A tyrosine near the C-terminus of trehalose 6-phosphate phosphatase, the target, marked the site where a 68-residue minibinder lay. All structures and binding effects described here were computed, and none was measured.

Target sequence: MNSQSIISDGREKDTYFVTPNDIINTLPTDKNYCLFLDIDGTLAPFQIHPEHSFIPNTTLEVIKKIIELNIPVIAVTGRDVETASKLLQSIELPIAGLHGLDIYFDSDTYIRPDLSDINFQKLKEDIINSCEKYPDLLIEDKGNSIALHYRKNPELENNAIYIMQQIKYFYPQLKLNRGKFVVELLPKQADKGKAIQTILNHLNLPLIHPIFIGDDLTDESGFTFINQQFGTSIKVGSGETEAQYRLKDINSVSNFLFFFLEKIKKLYVKNSQDQNGEQICLN

Starting binder: MKKFRRKAKFNAAYVLMQRGGFATIDDVSDDDMDDLIDDVLSKFDNLDPDLNDEYRAIIREFIENALR

Backbone model:
């Protein structure tokens, strides 16, 4: 099923899923694949308590096998690198943590944007002072960002947004993100699309075909960037998206990874006569 | 050398996929291995010629591991 024949409005696209093999069959055979994966809601089921999140062992084993075939696999997540590494059960792969503010390749290679012109301590003090009249607002210091939560008193939504908008005026390096009962100030560099671009530039491999799978609004900048690179972008679940394809759930992602692994294995074992005398398409 | 190893790993996988015909390391003759290594080396610029044997050994390792 493709999007050209049945799309009449945007909401209809939100509910039309393809099978994993539908996407696999679109992948070019003459490119250097590079696989970018979100974690929560993509590899790991959504959990009410984020500390209870886990990636199914069958999914981890497929990822490990893809890596053993020397295909670049990178995690791209809002979680910090240490937490993401634990979720991946110490499988060695690059991790773009904190939406790209902390990119880990290995023990000797990190990529972090220069945030030294942002006074986070003063930012935290400004937020604390502005929230003195609103004790139900919870301030979360994430190190390189600060979130203001209003779940305890949702009527404070406009107050929380106003506070953070006013403070943002004095910190042009920051952007304001809204989430469910939360407003957050974070560096403009915290962007999954920019993180993917940085990683691809660092890898600097010829003929790259990047593949990105994600499920959330923070993944949309990644889908946009992947589309601009003529790669493959995959949204998990419902909702408006710039992604080319949509998979139903985390089980569909696991199946995609399994069939991707099988495609790589088939490319290795191609008949030598096919290389010399036939078209590359065996689909 | 760590940057070389990373790129060599990924370029070896790419070269293996493009050539095809190798399911296991037993399918790779000495001449095939030399050709594969040469192809991977062609993806790099400005290599130190004094380290050529080290580069080739690293690439061989990744090809062997990928086909094991």
């Amino acid at each position: 099923m493709n999007s050209q024949s049945i799309i009449s409005d945007g909401r209809e696209k939100d509910t039309y899923f393809v099978t994993p093999n539908d996407i696999i069959n679109t992948l070019p055979t003459d490119k250097n694949y590079c696989l970018f994966l979100d974690i929560d809601g993509t590899l790991a089921p959504f959990q009410i308590h984020p500390e209870h999140s886990f990636i199914p062992n069958t999914t981890l084993e497929v990822i490990k096998k893809i890596i053993e075939l020397n295909i670049p696999v990178i995690a791209v997540t809002g979680r910090d690198v240490e937490t993401a590494s634990k979720l991946l059960q110490s499988i060695e792969l690059p991790i773009a943590g904190l939406h790209g503010l902390d990119i880990y390749f290995d023990s000797d290679t990190y990529i972090r944007p220069d945030l030294s012109d942002i006074n986070f301590q003063k930012l935290k003090e400004d937020i604390i002072n502005s929230c003195e009249k609103y004790p139900d607002l919870l301030i979360e210091d994430k190190g390189n960002s600060i979130a203001l939560h209003y779940r305890k008193n949702p009527e404070l939504e406009n107050n929380a947004i106003y506070i953070m908008q006013q403070i943002k005026y004095f910190y042009p390096q920051l952007k304001l993100n809204r989430g469910k009962f939360v407003v957050e100030l974070l560096p403009k560099q915290a962007d999954k699309g920019k993180a993917i671009q940085t990683i691809l530039n660092h890898l600097n491999l010829p003929l790259i075909h990047p593949i990105f799978i994600g499920d959330d609004l923070t993944d949309e900048s990644g889908f946009t960037f992947i589309n601009q690179q003529f790669g493959t972008s995959i949204k998990v679940g419902s909702g408006e998206t710039e992604a080319q394809y949509r998979l139903k759930d985390i089980n569909s992602v696991s199946n995609f990874l399994f069939f991707f692994l099988e495609k790589i294995k088939k490319l290795y074992v191609k008949n030598s006569q096919d290389q010399n005398g036939e078209q590359i398409c065996l689909n | 050398m760590k940057k070389f190893r990373r790129k060599a790993k990924f370029n070896a996988a790419y070269v293996l996929m493009q050539r095809g015909g190798f399911a296991t390391i037993d399918d790779v003759s000495d001449d095939d291995m030399d050709d594969l290594i040469d192809d991977v080396l062609s993806k790099f610029d400005n290599l130190d010629p004094d380290l050529n044997d080290e580069y080739r050994a690293i690439i061989r390792e990744f090809i062997e591991n990928a086909l094991r």

That tyrosine, Tyr268, met the binder's Leu16, Met17 and Leu67, and made backbone hydrogen bonds with its Gly21 and Phe22. The binder's first helix supplied most other contacts. Every swap below was made in the binder and judged against the running best.

## Step 1: positions 10 and 16

Swapping phenylalanine 10 to leucine and leucine 16 to arginine weakened the modelled interaction. Phe10 had rested in a largely hydrophobic target patch formed by Asn70, Ile71, Pro72, Leu203 and Leu205. The variant could not be placed reliably, so poorer nonpolar coverage was only a possible cause.

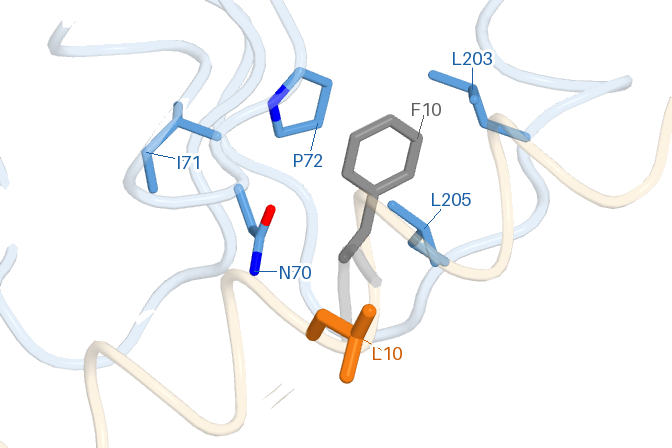
Phenylalanine 10 (gray) to leucine (orange), overlaid on the earlier pose, with target Ile71, Pro72, Leu203 and Leu205 in blue. Only one of the repeated predictions is pictured each time, with dashes for its possible hydrogen bonds; the description keeps to bonds found in a majority of the models.

## Step 2: positions 14 and 21

Tyrosine 14 to leucine, with glycine 21 to tryptophan, was predicted to be deleterious. Tyr14 had lain against target Lys31 and Asn32, and Gly21 had bonded to the target's backbone. Losing the ring or crowding the loop may have hurt, but the new pose was uncertain.

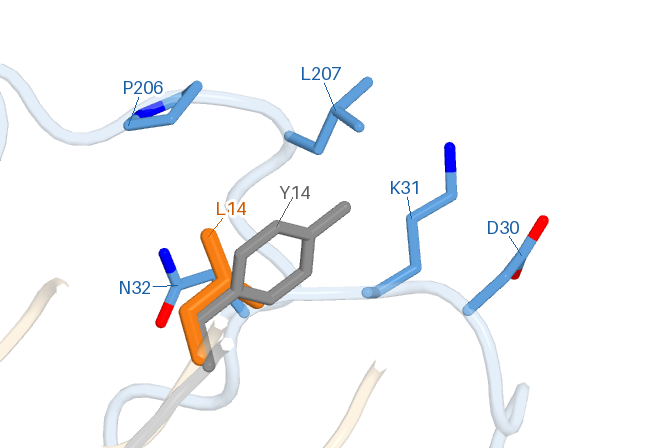
Tyrosine 14 to leucine, overlaid on the earlier pose near target Lys31 and Asn32.

## Step 3: positions 9 and 18

Lysine 9 to arginine and glutamine 18 to alanine left predicted binding essentially unchanged. Arg9 added hydrogen bonds to the target's Asn70 and Ile67 backbone, while Ala18 gave up contacts with target Thr29 and Asp30. Gain and loss may have cancelled, and the starting design remained the running best.

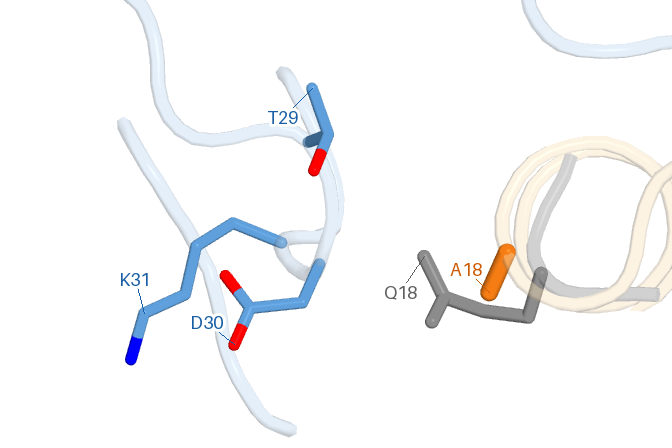
Glutamine 18 to alanine beside target Thr29 and Asp30.

## Step 4: positions 7, 43 and 62

With lysine 7 to arginine, lysine 43 to tyrosine and phenylalanine 62 to leucine, predicted binding improved. Lys7 had only grazed the target, whereas Arg7 hydrogen-bonded to the backbone of its Leu203 and Asn204, a role suited to arginine's several donors. Tyr43 brought the second helix against target Pro206, while position 62 lost its backbone bond to target Asn70. Either new contact could have helped, and all three swaps were carried forward.

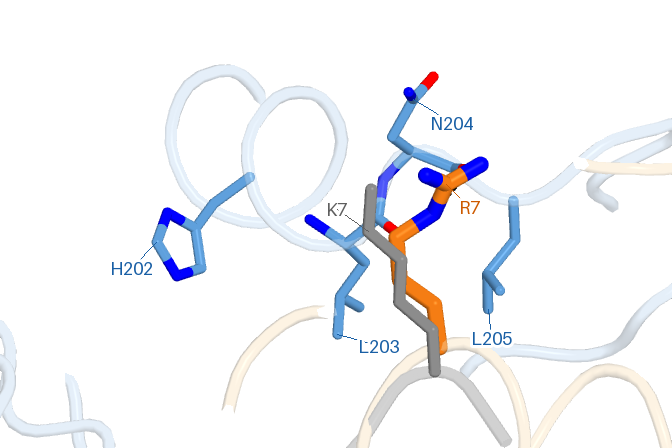
Lysine 7 to arginine beside target Leu203 and Asn204.

## Step 5: positions 10, 18 and 19

Phenylalanine 10 to isoleucine, glutamine 18 to proline and arginine 19 to lysine were predicted to destabilize the complex greatly. No trustworthy pose emerged. Proline, lacking an amide hydrogen, may have distorted the first helix, and isoleucine removed the ring that had covered the hydrophobic patch.

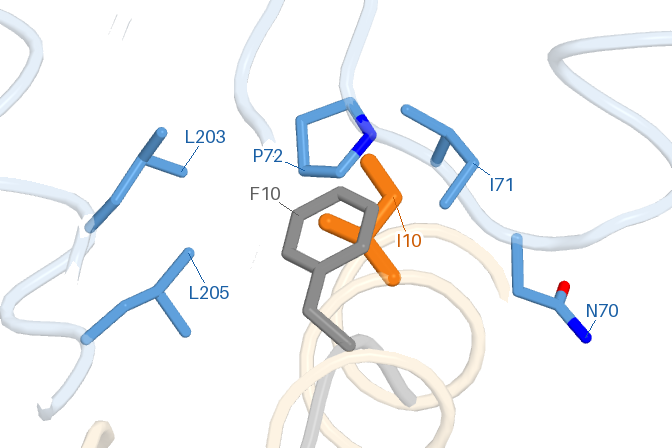
Phenylalanine 10 to isoleucine near target Pro72, Leu203 and Leu205.

## Step 6: positions 7, 11 and 20

After arginine 7 to leucine, asparagine 11 to phenylalanine and glycine 20 to asparagine, the modelled interaction got much weaker. Leucine's side chain could not donate Arg7's hydrogen bonds, and the other swaps added bulk where contact had been faint. Without a dependable pose, the cause stayed unresolved.

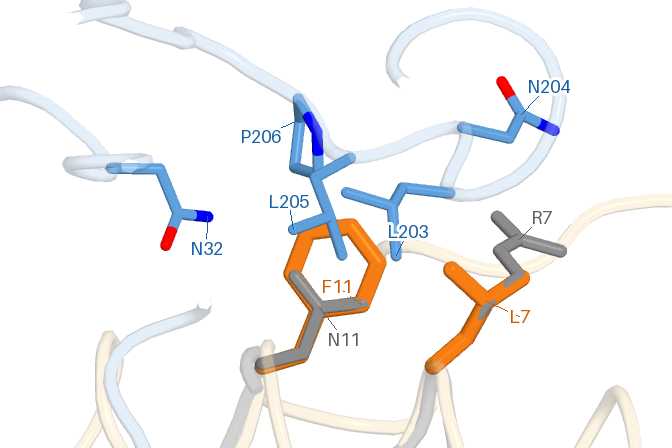
Arginine 7 to leucine and asparagine 11 to phenylalanine, overlaid on the earlier pose near target Asn204 and Pro206.

## Step 7: positions 10, 11 and 14

A variant with phenylalanine 10 to tryptophan, asparagine 11 to isoleucine and tyrosine 14 to phenylalanine was predicted to bind far more tightly. Trp10 set a broader ring on the hydrophobic patch, though it missed target Ile71. Ile11 settled against target Leu205 and Pro206, which the polar asparagine had merely brushed. Phe14 kept tyrosine's packing but lost the hydrogen bond to target Asp30's backbone. A better nonpolar match plausibly explained the joint gain, and all three swaps entered the running best.

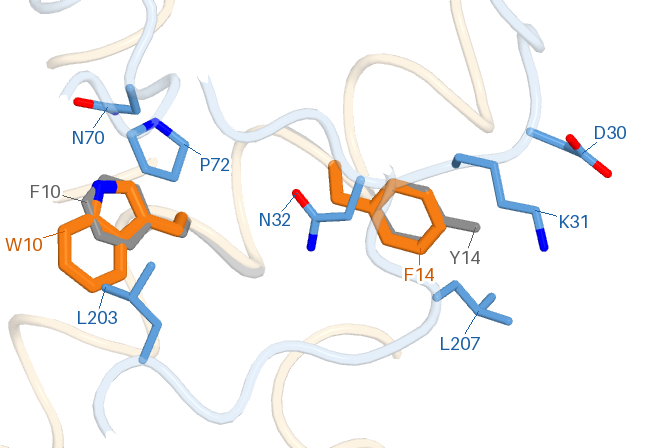
Phenylalanine 10 to tryptophan and tyrosine 14 to phenylalanine, with target Lys31, Pro72, Leu203 and Leu207.

## Step 8: positions 10, 16 and 23

Tryptophan 10 to leucine, leucine 16 to lysine and alanine 23 to methionine sharply reduced predicted binding. Leu10 no longer reached target Leu203, and Met23 lost alanine's contact with target Val269. Lys16 still touched target Tyr268, but the binder's Phe22 lost its backbone bond there, suggesting that both helix and loop had loosened.

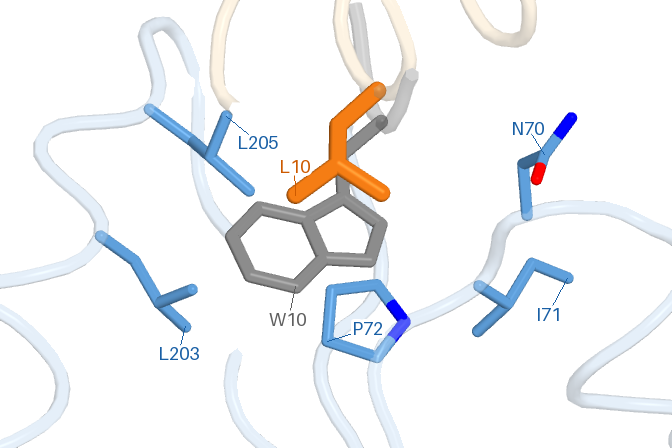
Tryptophan 10 to leucine near target Pro72 and Leu203.

## Step 9: positions 7, 19 and 21

Together, arginine 7 to tyrosine, arginine 19 to serine and glycine 21 to valine were predicted to be strongly deleterious. Tyr7 leaned on target Leu203 and Val21 on target Asn271, but hydrogen bonds to the target's Asn204, Tyr268 and Asn271 disappeared. The new packing apparently could not replace them.

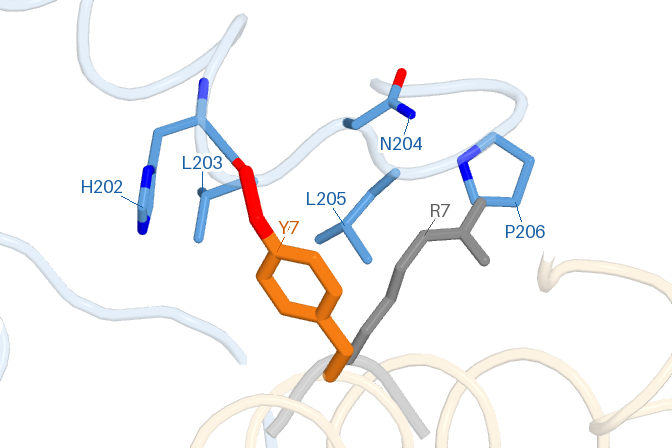
Arginine 7 to tyrosine beside target Leu203 and Asn204.

## Step 10: positions 13 and 35

With alanine 13 to glycine and aspartate 35 to glutamate, the modelled interaction got stronger. Gly13 lacked the methyl that had touched target Asn70, and position 35 made no lasting contact before or after. Elsewhere, Trp10 traded target Asn70 for Ile71, Met17 reached target Tyr33, and Lys9 bonded to target Ile67's backbone. Glycine usually costs helix stability, but here it may have let its neighbours seat better. Both swaps were kept.

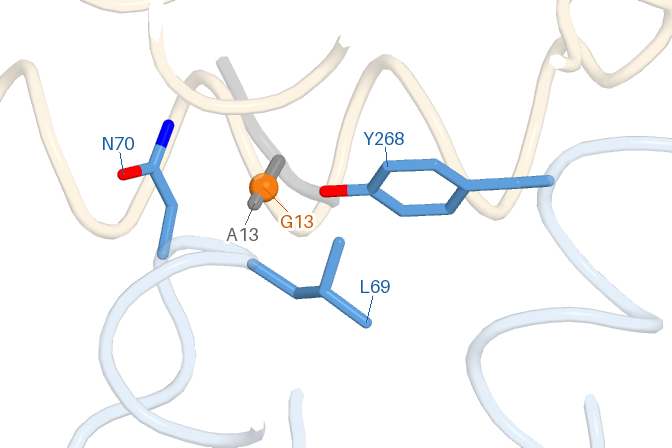
Alanine 13 to glycine near target Leu69, Asn70 and Tyr268.

## Step 11: positions 14, 16 and 66

Phenylalanine 14 to threonine, leucine 16 to valine and alanine 66 to valine gave a design predicted to bind far more weakly. Its placement was unreliable. Shorter, beta-branched residues suit helices poorly, and may also have fallen short of target Leu207 and Tyr268, the respective partners of Phe14 and Leu16.

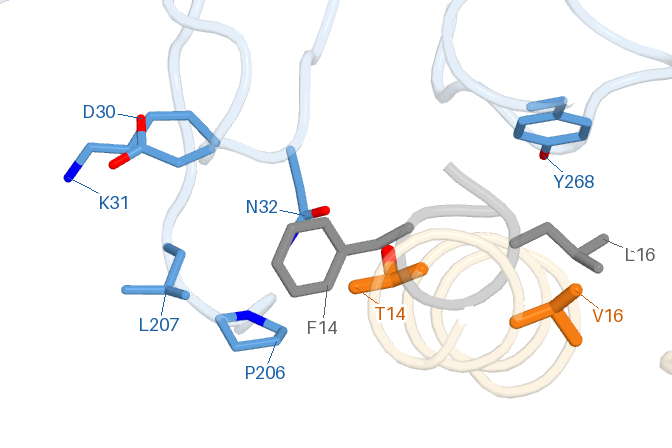
Phenylalanine 14 to threonine and leucine 16 to valine, with target Lys31, Leu207 and Tyr268.

## Step 12: positions 9, 18 and 53

Swapping lysine 9 to arginine, glutamine 18 to arginine and aspartate 53 to glutamate greatly reduced predicted binding. Arg9 added a hydrogen bond to target Asn70, Arg18 lost glutamine's contacts, and position 53 stayed off the interface. Since Arg9 with Ala18 had been neutral earlier, losing glutamine seemed an incomplete explanation. Bulk or charge at position 18 may have mattered, as may Trp10's lost contact with target Ile71.

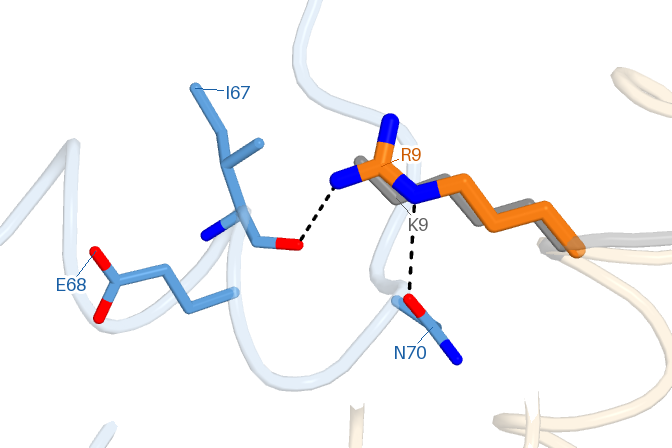
Lysine 9 to arginine beside target Ile67 and Asn70.

## Step 13: positions 20 and 22

Glycine 20 to histidine and phenylalanine 22 to tryptophan were predicted to destabilize the complex severely. His20 bonded to target Leu267's backbone, but Trp22 lost the bond to target Tyr268, and binder residues 17 to 19 lost theirs to target Lys270 and Asn271. The larger side chains probably displaced the loop.

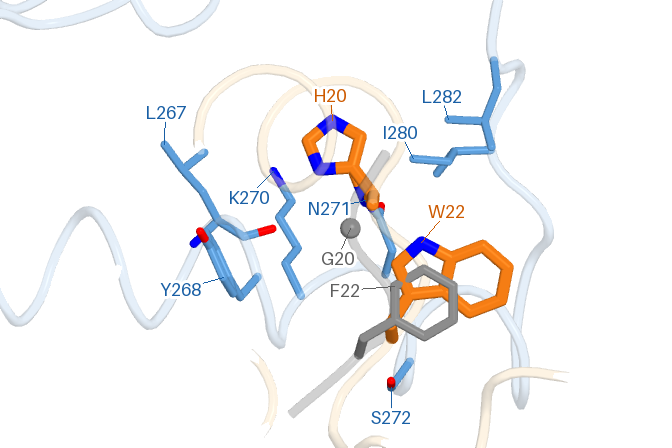
Glycine 20 to histidine and phenylalanine 22 to tryptophan, with target Leu267, Tyr268 and Lys270.

## Step 14: positions 10 and 11

Tryptophan 10 to aspartate, paired with isoleucine 11 to leucine, made the modelled interaction much weaker. Leu11 touched target Leu205 as well as Pro206, but Asp10 lost target Ile71 and Leu203. A small, charged group on a greasy surface was the likelier culprit, because carboxylates are costly to strip of water.

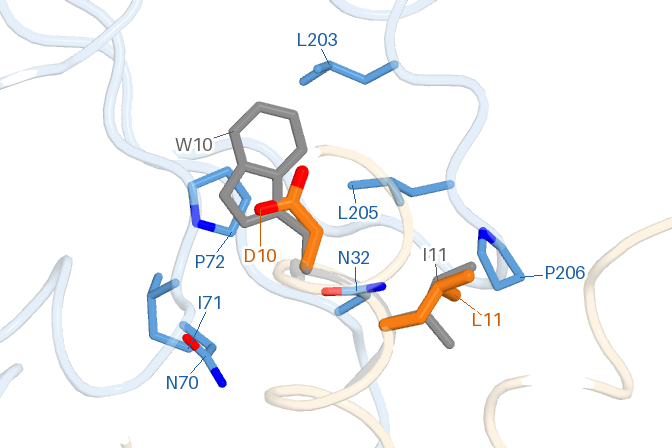
Tryptophan 10 to aspartate and isoleucine 11 to leucine, with target Ile71, Leu203 and Pro206.

## Step 15: positions 11, 17 and 23

Isoleucine 11 to tryptophan, methionine 17 to phenylalanine and alanine 23 to leucine were predicted to be highly deleterious. Flexible Met17 had nestled among target Tyr33, Ile71, Ile264, Leu267 and Tyr268, where a rigid ring might not fit. All three swaps added bulk, but there was no credible pose to confirm crowding.

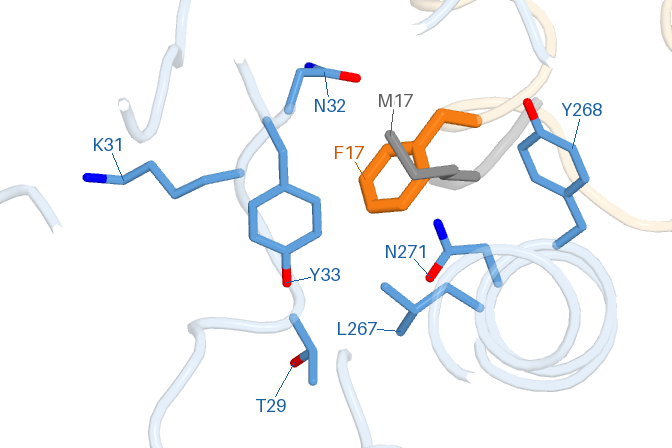
Methionine 17 to phenylalanine near target Tyr33, Leu267 and Tyr268.

## Step 16: positions 2, 19 and 21

The combination of lysine 2 to glutamate, arginine 19 to lysine and glycine 21 to lysine was predicted to be neutral. Glu2 forfeited a salt bridge with target Asp108 and sat near the like-charged target Asp106. However, Lys19 and Lys21 preserved their backbone bonds, and new loop bonds to target Lys270, Asn271 and Ser272 perhaps offset losses elsewhere. Position 21 thus did not strictly need glycine.

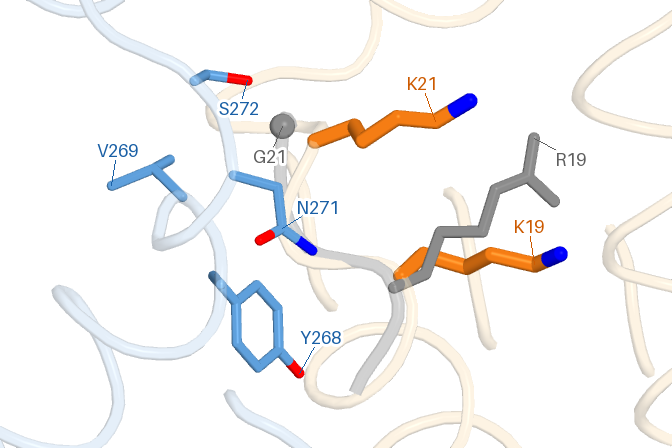
Glycine 21 to lysine and arginine 19 to lysine, with target Tyr268, Asn271 and Ser272.

## Step 17: positions 6, 7 and 9

With arginine 6 to tyrosine, arginine 7 to alanine and lysine 9 to methionine, predicted binding was greatly reduced. Tyr6 replaced a salt bridge to target Asp106 with a hydrogen bond and packing, while bonds to the backbone of target Asn204 and Ile67 vanished. The binder's Lys2 picked up Asp106, apparently without making up for the missing basic side chains.

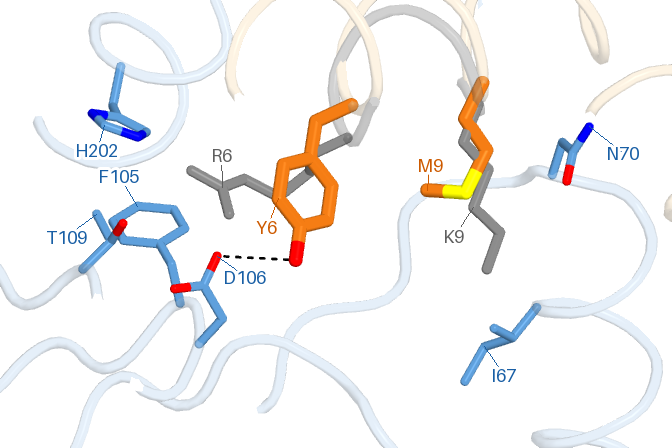
Arginine 6 to tyrosine and lysine 9 to methionine, with target Ile67, Asn70 and Asp106.

## What the predictions favored

The design from step 10 was the best overall. It carried the swaps of steps 4, 7 and 10, had a confidently modelled interface, and was predicted to bind far more tightly than the start.

Final binder: MKKFRRRAKWIAGFVLMQRGGFATIDDVSDDDMDELIDDVLSYFDNLDPDLNDEYRAIIRELIENALR

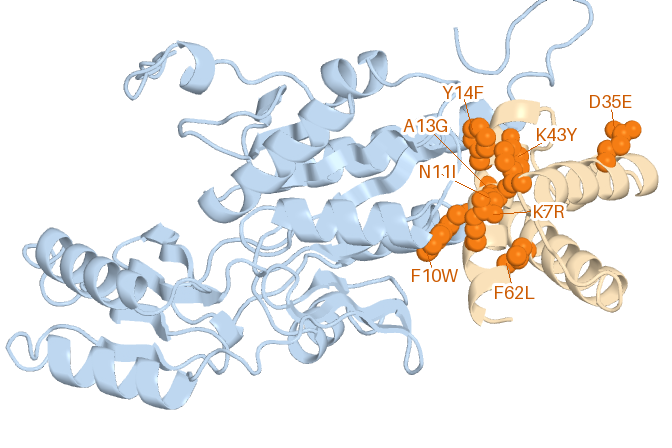
The final complex, with the target pale blue, the binder pale orange and the changed side chains as orange spheres.

Because swaps came in groups, preferences at single positions remained inferences. The predictions favored a nonpolar face on the binder's first helix: a large aromatic at 10 over target Pro72, Leu203 and Leu205, isoleucine at 11, an aromatic at 14, leucine at 16 against target Tyr268, and flexible methionine at 17, with minimal bulk at 13.

Around that face, they favored basic donors at binder positions 6, 7 and 9, tyrosine at 43 against target Pro206, and a backbone from 17 to 22 able to hydrogen-bond with target Tyr268, Lys270 and Asn271. They disfavored designs that removed the ring at 10 or 14, put proline or arginine at 18, stripped the basic residues, or enlarged positions 17, 20, 22 or 23.